# A nanobody against the strands of a YceI-like domain

How does a binder grip a stretch of β-strands lined with serines, threonines, histidines and charged side chains? Water already satisfies such groups, so each new hydrogen bond or salt bridge must pay for the water it displaces. Our target, a lipid/polyisoprenoid-binding YceI-like domain-containing protein from Pseudomonadota, poses this problem to a nanobody.

Target sequence: MSHVQRPGLSRRLLPLLLIPLGLQAGMARAETQHLTLDGHNARSSLHAKSLLGDVDGSFGQVSGSLDYDLSAQTCKVDMSMQVESLQVGRPIMRKLMMSSALLDAGKYPTMHFTGHCVPLVRNGKVITQLVGDLTMRDQTHPVTFITEMIFHHNTLVKLRSSTTFDQRRWGVSTMLHTVHPMVSSTAEITLDADAPATSATRTAKT

Starting nanobody: DVQLQASGGGSVQAGGSLRLSCVASQNVSSIFAMGWYRQVPGSQRERVALISRHFTHYAGSVEGRFTISRDNAKNSIYLQMNNLKPEDSAVYYCRALDNGVYWGQGTQVTVSS

Computed backbone of the complex, before any changes:
């Protein structure tokens, strides 16, 4: 199943809908897949422009849940990042990021996102949006990611979601002469090979 | 679609407690995430608490004072609000996230000094 947009080769769940009723009894069931997120299967990263050089960081402590159903084209995500786990290549930049001028990690130890997938038709193309709320610095505001589904041999192996947001909405008001207010954010969830126990259990039940 | 009915608001003195309730039209254990938001007139709604399958999350301003919980038998979530402060005064809304976002009607909480 591919979500790479191509003329005439768009991914469709139509084969499940067109299979004769008698052949579809056990195979036609839509099934929500559940994935517990952690630092091994989920990554959250930030990029910001700065007069002192670009800032690239990734969170080392991530946790959450992903529910998805490819046939229904639905997803739901709940993801938390520990601010103190942010890894930035320069230690002095990391200290600045943790300070009250930026993330204020001592006061606001977590970032959190919850959202769901919404298909959108734009210019004749279907794109997947991850629509939700981002909490940072104890303020929660709507954020929408564009989500790319990455397949290998017709198996979904990765979700990559990206957006840009204005950190001023979350109360960052200092250092903006030095660090640009627009932040790029990327989240990647790796779906390679269901957990053996979970995959075996679901297969045995169907 | 999920329909939500919130209740339990009222007036209380600072330091007091209230418990908000939100009844869902579907089994709350099957809803991906539910939570409480609050809004002061002229401001955007702010998230107060969230409960999902594996996590609870709280706004920093309420952490340690508020507790979100789920009661599957009554098909409800609750917000226990302790040690209330005047800045907690707002209209509180129940929210569900599933294959969409669904809101209940608001319930007013007023905390007097």
């Amino acid at each position: 199943m591919s979500h790479v947009q191509r003329p005439g080769l768009s991914r469709r769940l139509l084969p499940l809908l067109l299979i004769p009723l008698g052949l579809q009894a056990g195979m036609a069931r839509a099934e929500t897949q559940h994935l517990t997120l952690d630092g091994h299967n989920a990554r959250s990263s930030l990029h910001a422009k700065s007069l002192l050089g670009d800032v690239d960081g990734s969170f080392g402590q991530v946790s959450g849940s992903l529910d998805y159903d490819l046939s229904a084209q639905t997803c739901k995500v709940d993801m938390s990042m520990q601010v103190e786990s942010l890894q930035v290549g320069r230690p002095i930049m990391r200290k600045l990021m943790m300070s009250s001028a930026l993330l204020d990690a001592g006061k606001y130890p977590t970032m959190h996102f919850t959202g769901h997938c919404v298909p959108l038709v734009r210019n004749g193309k279907v794109i997947t949006q991850l629509v939700g709320d981002l909490t940072m610095r104890d303020q929660t505001h709507p954020v929408t990611f564009i989500t790319e589904m990455i397949f290998h041999h017709n198996t979904l192996v990765k979700l990559r979601s990206s957006t840009t947001f204005d950190q001023r909405r979350w109360g960052v008001s200092t250092m903006l002469h030095t660090v640009h207010p627009m932040v790029s954010s990327t989240a990647e969830i790796t779906l390679d090979a269901d957990a053996p126990a979970t995959s075996a259990t679901r297969t045995a039940k169907t | 679609d999920v329909q939500l009915q919130a209740s339990g608001g009222g007036s209380v003195q600072a330091g007091g407690s209230l418990r908000l309730s939100c009844v869902a039209s579907q089994n709350v254990s099957s809803i991906f995430a539910m939570g409480w938001y609050r809004q002061v007139p002229g401001s955007q709604r702010e998230r107060v608490a969230l409960i999902s399958r594996h996590f609870t999350h709280y706004a920093g301003s309420v952490e340690g004072r508020f507790t979100i919980s789920r009661d599957n038998a009554k098909n409800s979530i609750y917000l226990q609000m302790n040690n209330l402060k005047p800045e907690d005064s707002a209209v509180y809304y129940c929210r569900a996230l599933d294959n969409g976002v669904y809101w209940g009607q608001g319930t007013q909480v007023t905390v007097s000094s």

Every structure and binding effect here is predicted by computation, and none is measured. Numbering runs sequentially along each chain, without an antibody scheme. All changes are in the nanobody, and each mutant is compared with its parent, the best design so far.

## CDR2 and CDR3 across the strands

What does F55→G do, when this CDR2 ring rests against target S63 and G64? The calculation favors it, and it becomes the parent. Glycine makes no steady contact, but the nanobody's neighboring H54 now packs against and hydrogen-bonds to target S63. Removing the ring may give that neighbor room.

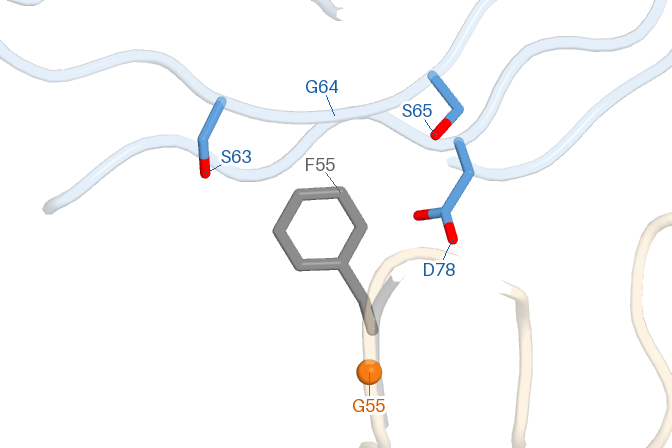
F55→G near target S63, G64, S65 and D78, with the old side chain gray, the new one orange and target residues blue. Only one of the repeated predictions is pictured each time, with dashes for its possible hydrogen bonds; a bond that most other predictions lack is treated as absent in the text.

How about A33→S/D98→Y/G100→S? A33 in CDR1 has no steady partner, while in CDR3, D98 forms a salt bridge with target K76 and G100 grazes target H116. This mutant ranks far lower and has no reliable docking arrangement. Losing the charge pair is a plausible cause, though the three changes cannot be separated.

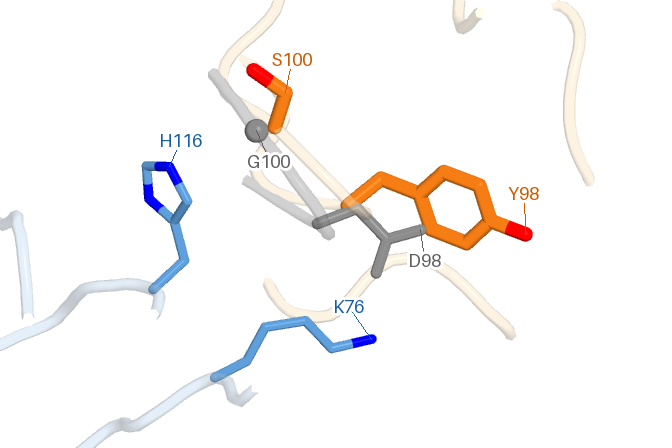
D98→Y/G100→S overlaid on the parent's pose, beside target K76 and H116.

What follows from H54→S/A59→M/G100→E? H54 packs and hydrogen-bonds at target S63 and G64; A59 and G100 only brush target D138 and H116, respectively. The combination is expected to enhance affinity and is carried forward. S54 hydrogen-bonds to target S65, M59 has no lasting contact, and E100 still skims target H116. A smaller residue 54 may fit better, but no change can claim the gain alone.

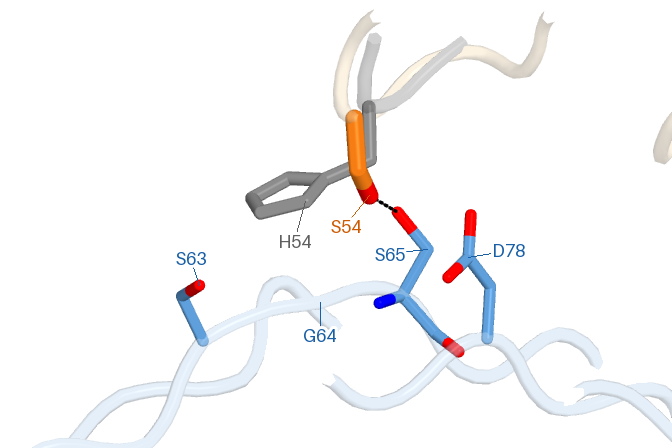
H54→S near target S63, G64, S65 and D78.

And S54→G/L97→W, where the serine bonds to target S65 and the CDR3 leucine lies on target T114, G115 and H116? The calculation strongly disfavors the pair and finds no trustworthy pose. Tryptophan may be too bulky there, or glycine may loosen CDR2.

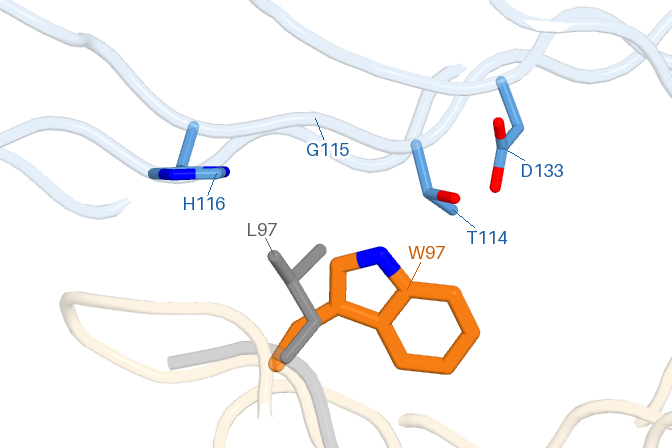
L97→W overlaid on the parent's pose, with target T114, G115, H116 and D133.

## CDR1 and its neighbors

What does a hydroxyl do in F32→Y? The CDR1 phenylalanine covers target S65, D67, K76, V77 and D78. The mutant ranks lower. Yet tyrosine keeps most of that packing and adds hydrogen bonds to target S65 and the backbone of target K76 and D78. These perhaps fail to repay the cost of stripping water from the hydroxyl.

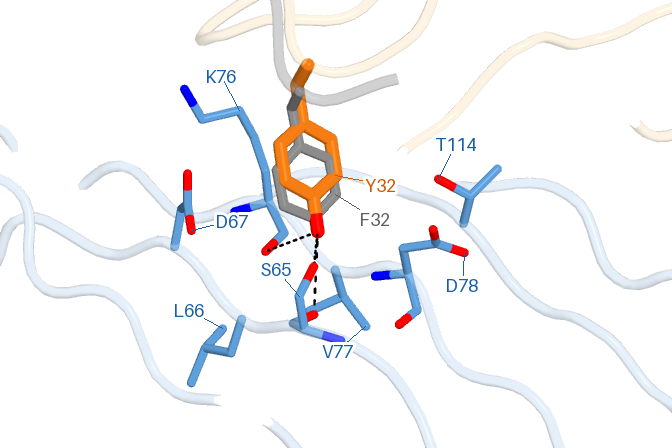
F32→Y among target S65, D67, K76, V77 and D78.

Where does R53→Y/S54→T/V101→I rank? R53 in CDR2 forms a salt bridge with target D67, S54 bonds to target S65, and V101 in CDR3 brushes target H116. It falls far below the parent. Y53 lies against target G64, S65 and D78, T54 hydrogen-bonds to target D78 and H112, and I101 packs on target H116. The salt bridge is gone, however, which may outweigh these additions.

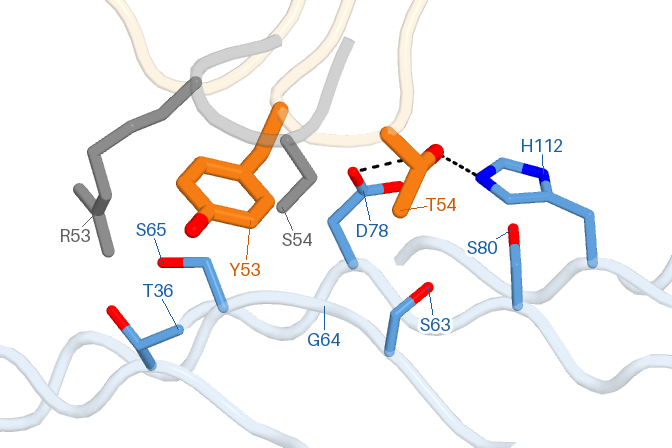
R53→Y/S54→T near target G64, S65, D78 and H112.

What of M34→V/T56→I, in CDR1 and CDR2, where neither old residue steadily touches the target? The pair is expected to help and becomes the parent. The new side chains make no steady contact either. Elsewhere, R53's backbone gains a hydrogen bond to target D78 and S54 gains one to target H112, while F32 leaves target S65 and H57 loses a bond to target H112. The β-branched replacements may reposition the loops, though the contacts alone do not explain the gain.

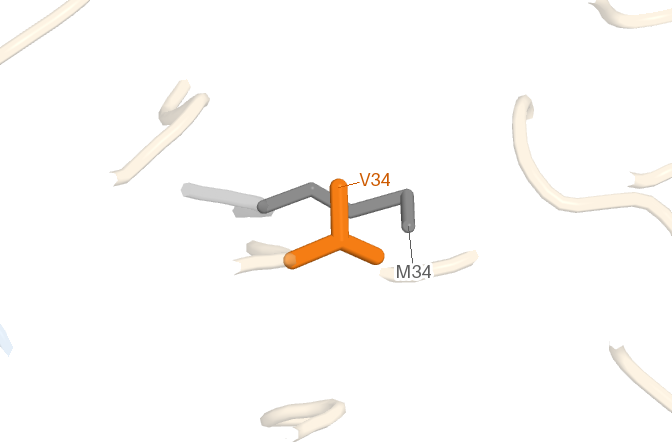
M34→V, with no target residue close enough to be drawn.

## The CDR3 contacts and the region around target D78

How does L97→F fare on target T114, G115 and H116, where leucine now sits? It is expected to reduce affinity sharply, and no dependable pose emerges. This change stands alone, so hydrophobic character is evidently not enough. Leucine's shape probably suits this patch better than a rigid ring.

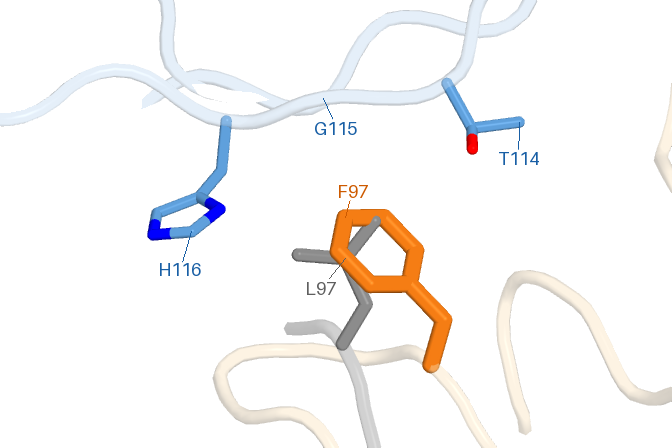
L97→F overlaid on the parent's pose, against target T114, G115 and H116.

What happens with S52→G/R53→K/N99→T? S52 hydrogen-bonds to target D78. R53 pairs with target D67, touches target S65 and bonds through its backbone to target D78. N99 in CDR3 rests on target T74 and bonds to target K76. The calculation disfavors this mutant. G52 and T99 barely reach the target, and K53 keeps the backbone bond but not the salt bridge, perhaps because lysine is shorter. New bonds from R47 and H57 to target H112, and from S54 to target S80, apparently do not compensate.

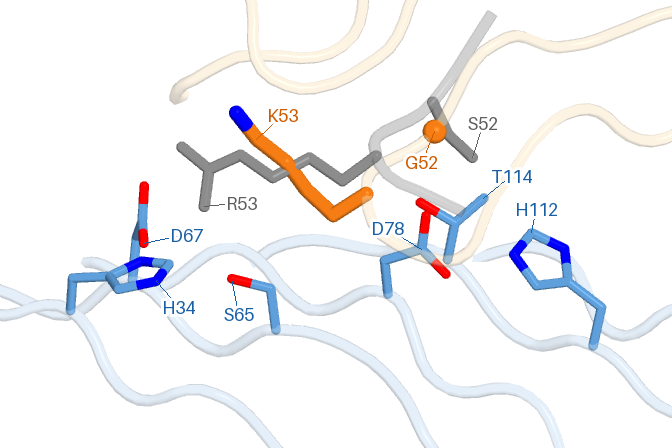
S52→G/R53→K near target S65, D67, D78 and H112.

Then what about L50→V/S54→T/N99→F? L50 in CDR2 grazes target H112 and T114, S54 hydrogen-bonds to target D78 and H112, and N99 holds target T74 and K76. The mutant ranks much lower. V50 loses contact, while T54 keeps serine's bonds and adds target S80, and R47 bonds to target H112. F99 lies along target T74, C75 and K76 without a hydrogen bond. That loss may matter, but the contacts give no clear explanation for so large a drop.

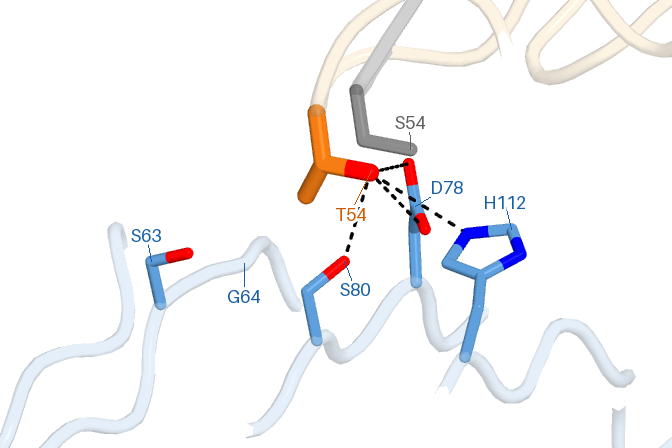
S54→T near target G64, D78, S80 and H112.

What comes of S54→P/D98→R, given serine's bonds to target D78 and H112 and aspartate's pairing with target K76? The pair is expected to hurt badly, and its placement is uncertain. Arginine would face a like charge on target K76, while proline constrains the backbone; either could contribute.

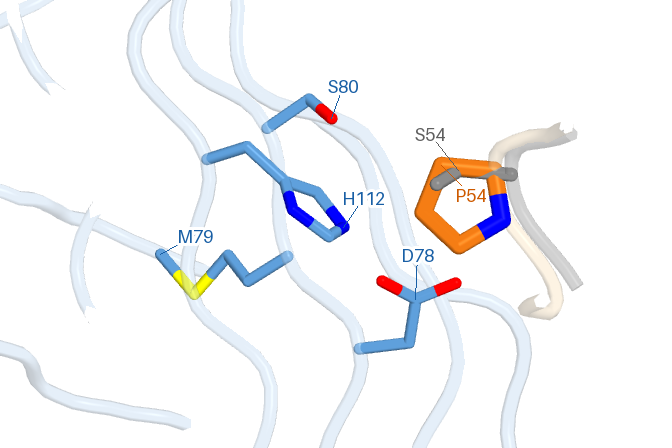
S54→P overlaid on the parent's pose, near target D78, S80 and H112.

How does R53→Y/L97→T compare? The arginine engages target S65, D67 and D78, and the leucine covers target T114 through H116. It ranks far lower, with no convincing pose. Tyrosine cannot supply the charge, and threonine probably covers less of the patch.

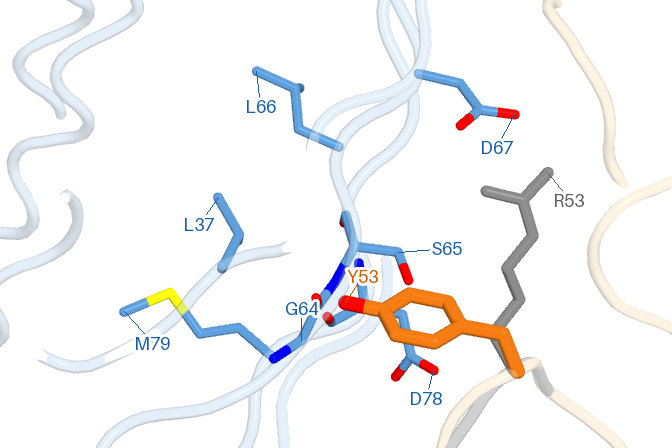
R53→Y overlaid on the parent's pose, near target S65, D67 and D78.

What does S54→P do by itself to a position that bonds to target D78 and H112? It ranks about level with the parent, which stays. Proline trades those bonds for packing on target G64, S65 and D78. R53 swaps its backbone bond to target D78 for a bond to target S65, F32 regains target S65, and R47 bonds to target H112. Serine's bonds therefore seem replaceable, which points to D98→R as the likelier problem in the earlier pair.

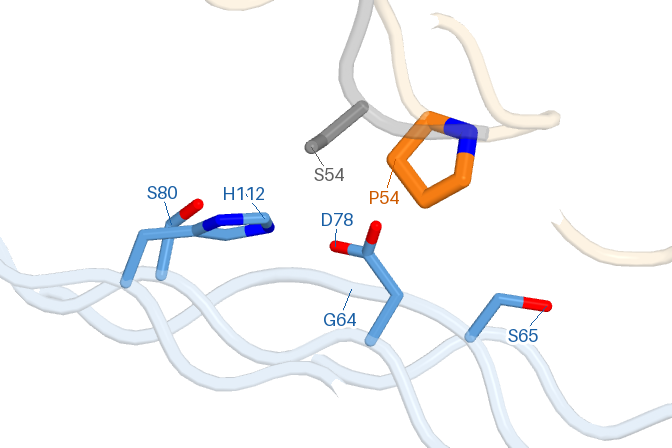
S54→P near target G64, S65, D78 and H112.

And R53→Y alone, replacing the residue that touches target S65, D67 and D78? The calculation strongly disfavors it. The ring packs on target G64, S65 and D78, but the salt bridge and backbone bond disappear, as does N99's bond to target K76. Every replacement tried at 53 is consistent with a need for arginine's charge and reach.

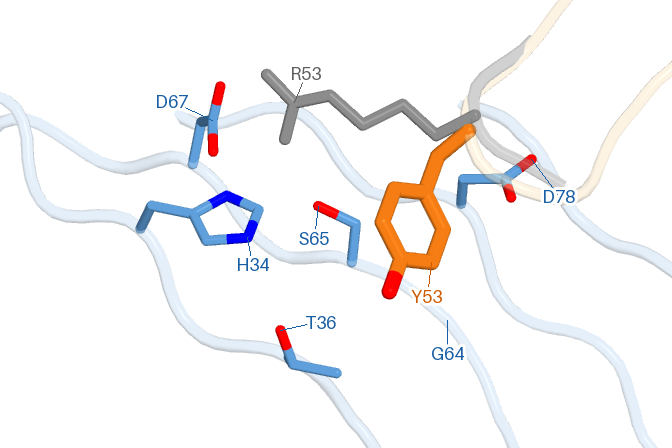
R53→Y near target G64, S65, D67 and D78.

What about L50→M/S54→D/D98→Y? L50 skims target H112 and T114, S54 bonds to target D78 and H112, and D98 pairs with target K76. A large loss of affinity is expected, and the mutant finds no credible pose. D54 would bring negative charge beside target D78 while Y98 removes a salt bridge, though neither effect is isolated.

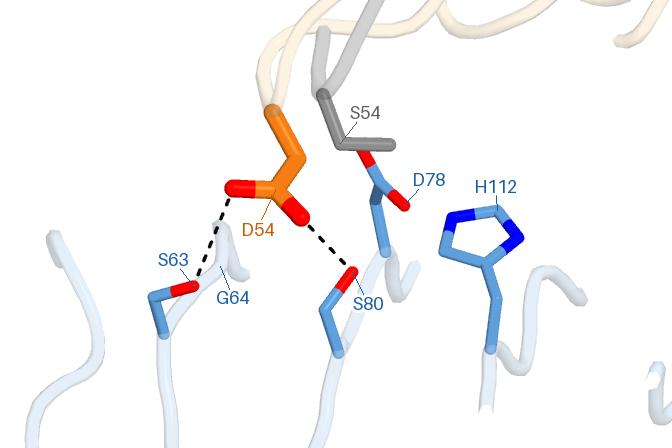
S54→D overlaid on the parent's pose, near target D78, S80 and H112.

## The whole interface

The best design carries M34→V/H54→S/F55→G/T56→I/A59→M/G100→E. It ranks far above the start, with a confidently predicted interface.

Final nanobody: DVQLQASGGGSVQAGGSLRLSCVASQNVSSIFAVGWYRQVPGSQRERVALISRSGIHYMGSVEGRFTISRDNAKNSIYLQMNNLKPEDSAVYYCRALDNEVYWGQGTQVTVSS

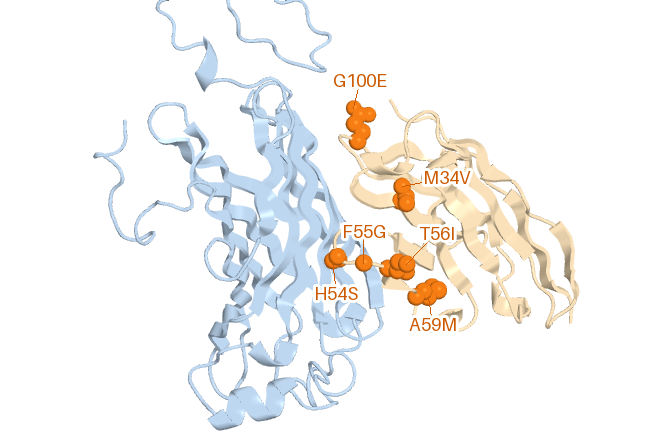
The final complex, with the target pale blue, the nanobody pale orange and side chains that differ from the start as orange spheres.

So what does this target want? The predictions favor two opposite charge pairs: nanobody R53 with target D67, and nanobody D98 with target K76, although D98 is only ever changed in combination. They favor phenylalanine at 32 over target D67 and K76 through D78, and leucine at 97 on target T114 through H116.

Around these, small polar residues supply hydrogen bonds: S52 and S54 to target D78, and N99 to target K76. Position 54 also accepts proline, and glycine is preferred to phenylalanine at 55. H57 rests on target H112, while framework Y37 and R47 bond to target D133 and T135.

The calculations argue against aromatic rings at 53 or 97, a hydroxyl on the ring at 32, and giving up either salt bridge. On this polar surface, extra contacts alone do not predict tighter binding.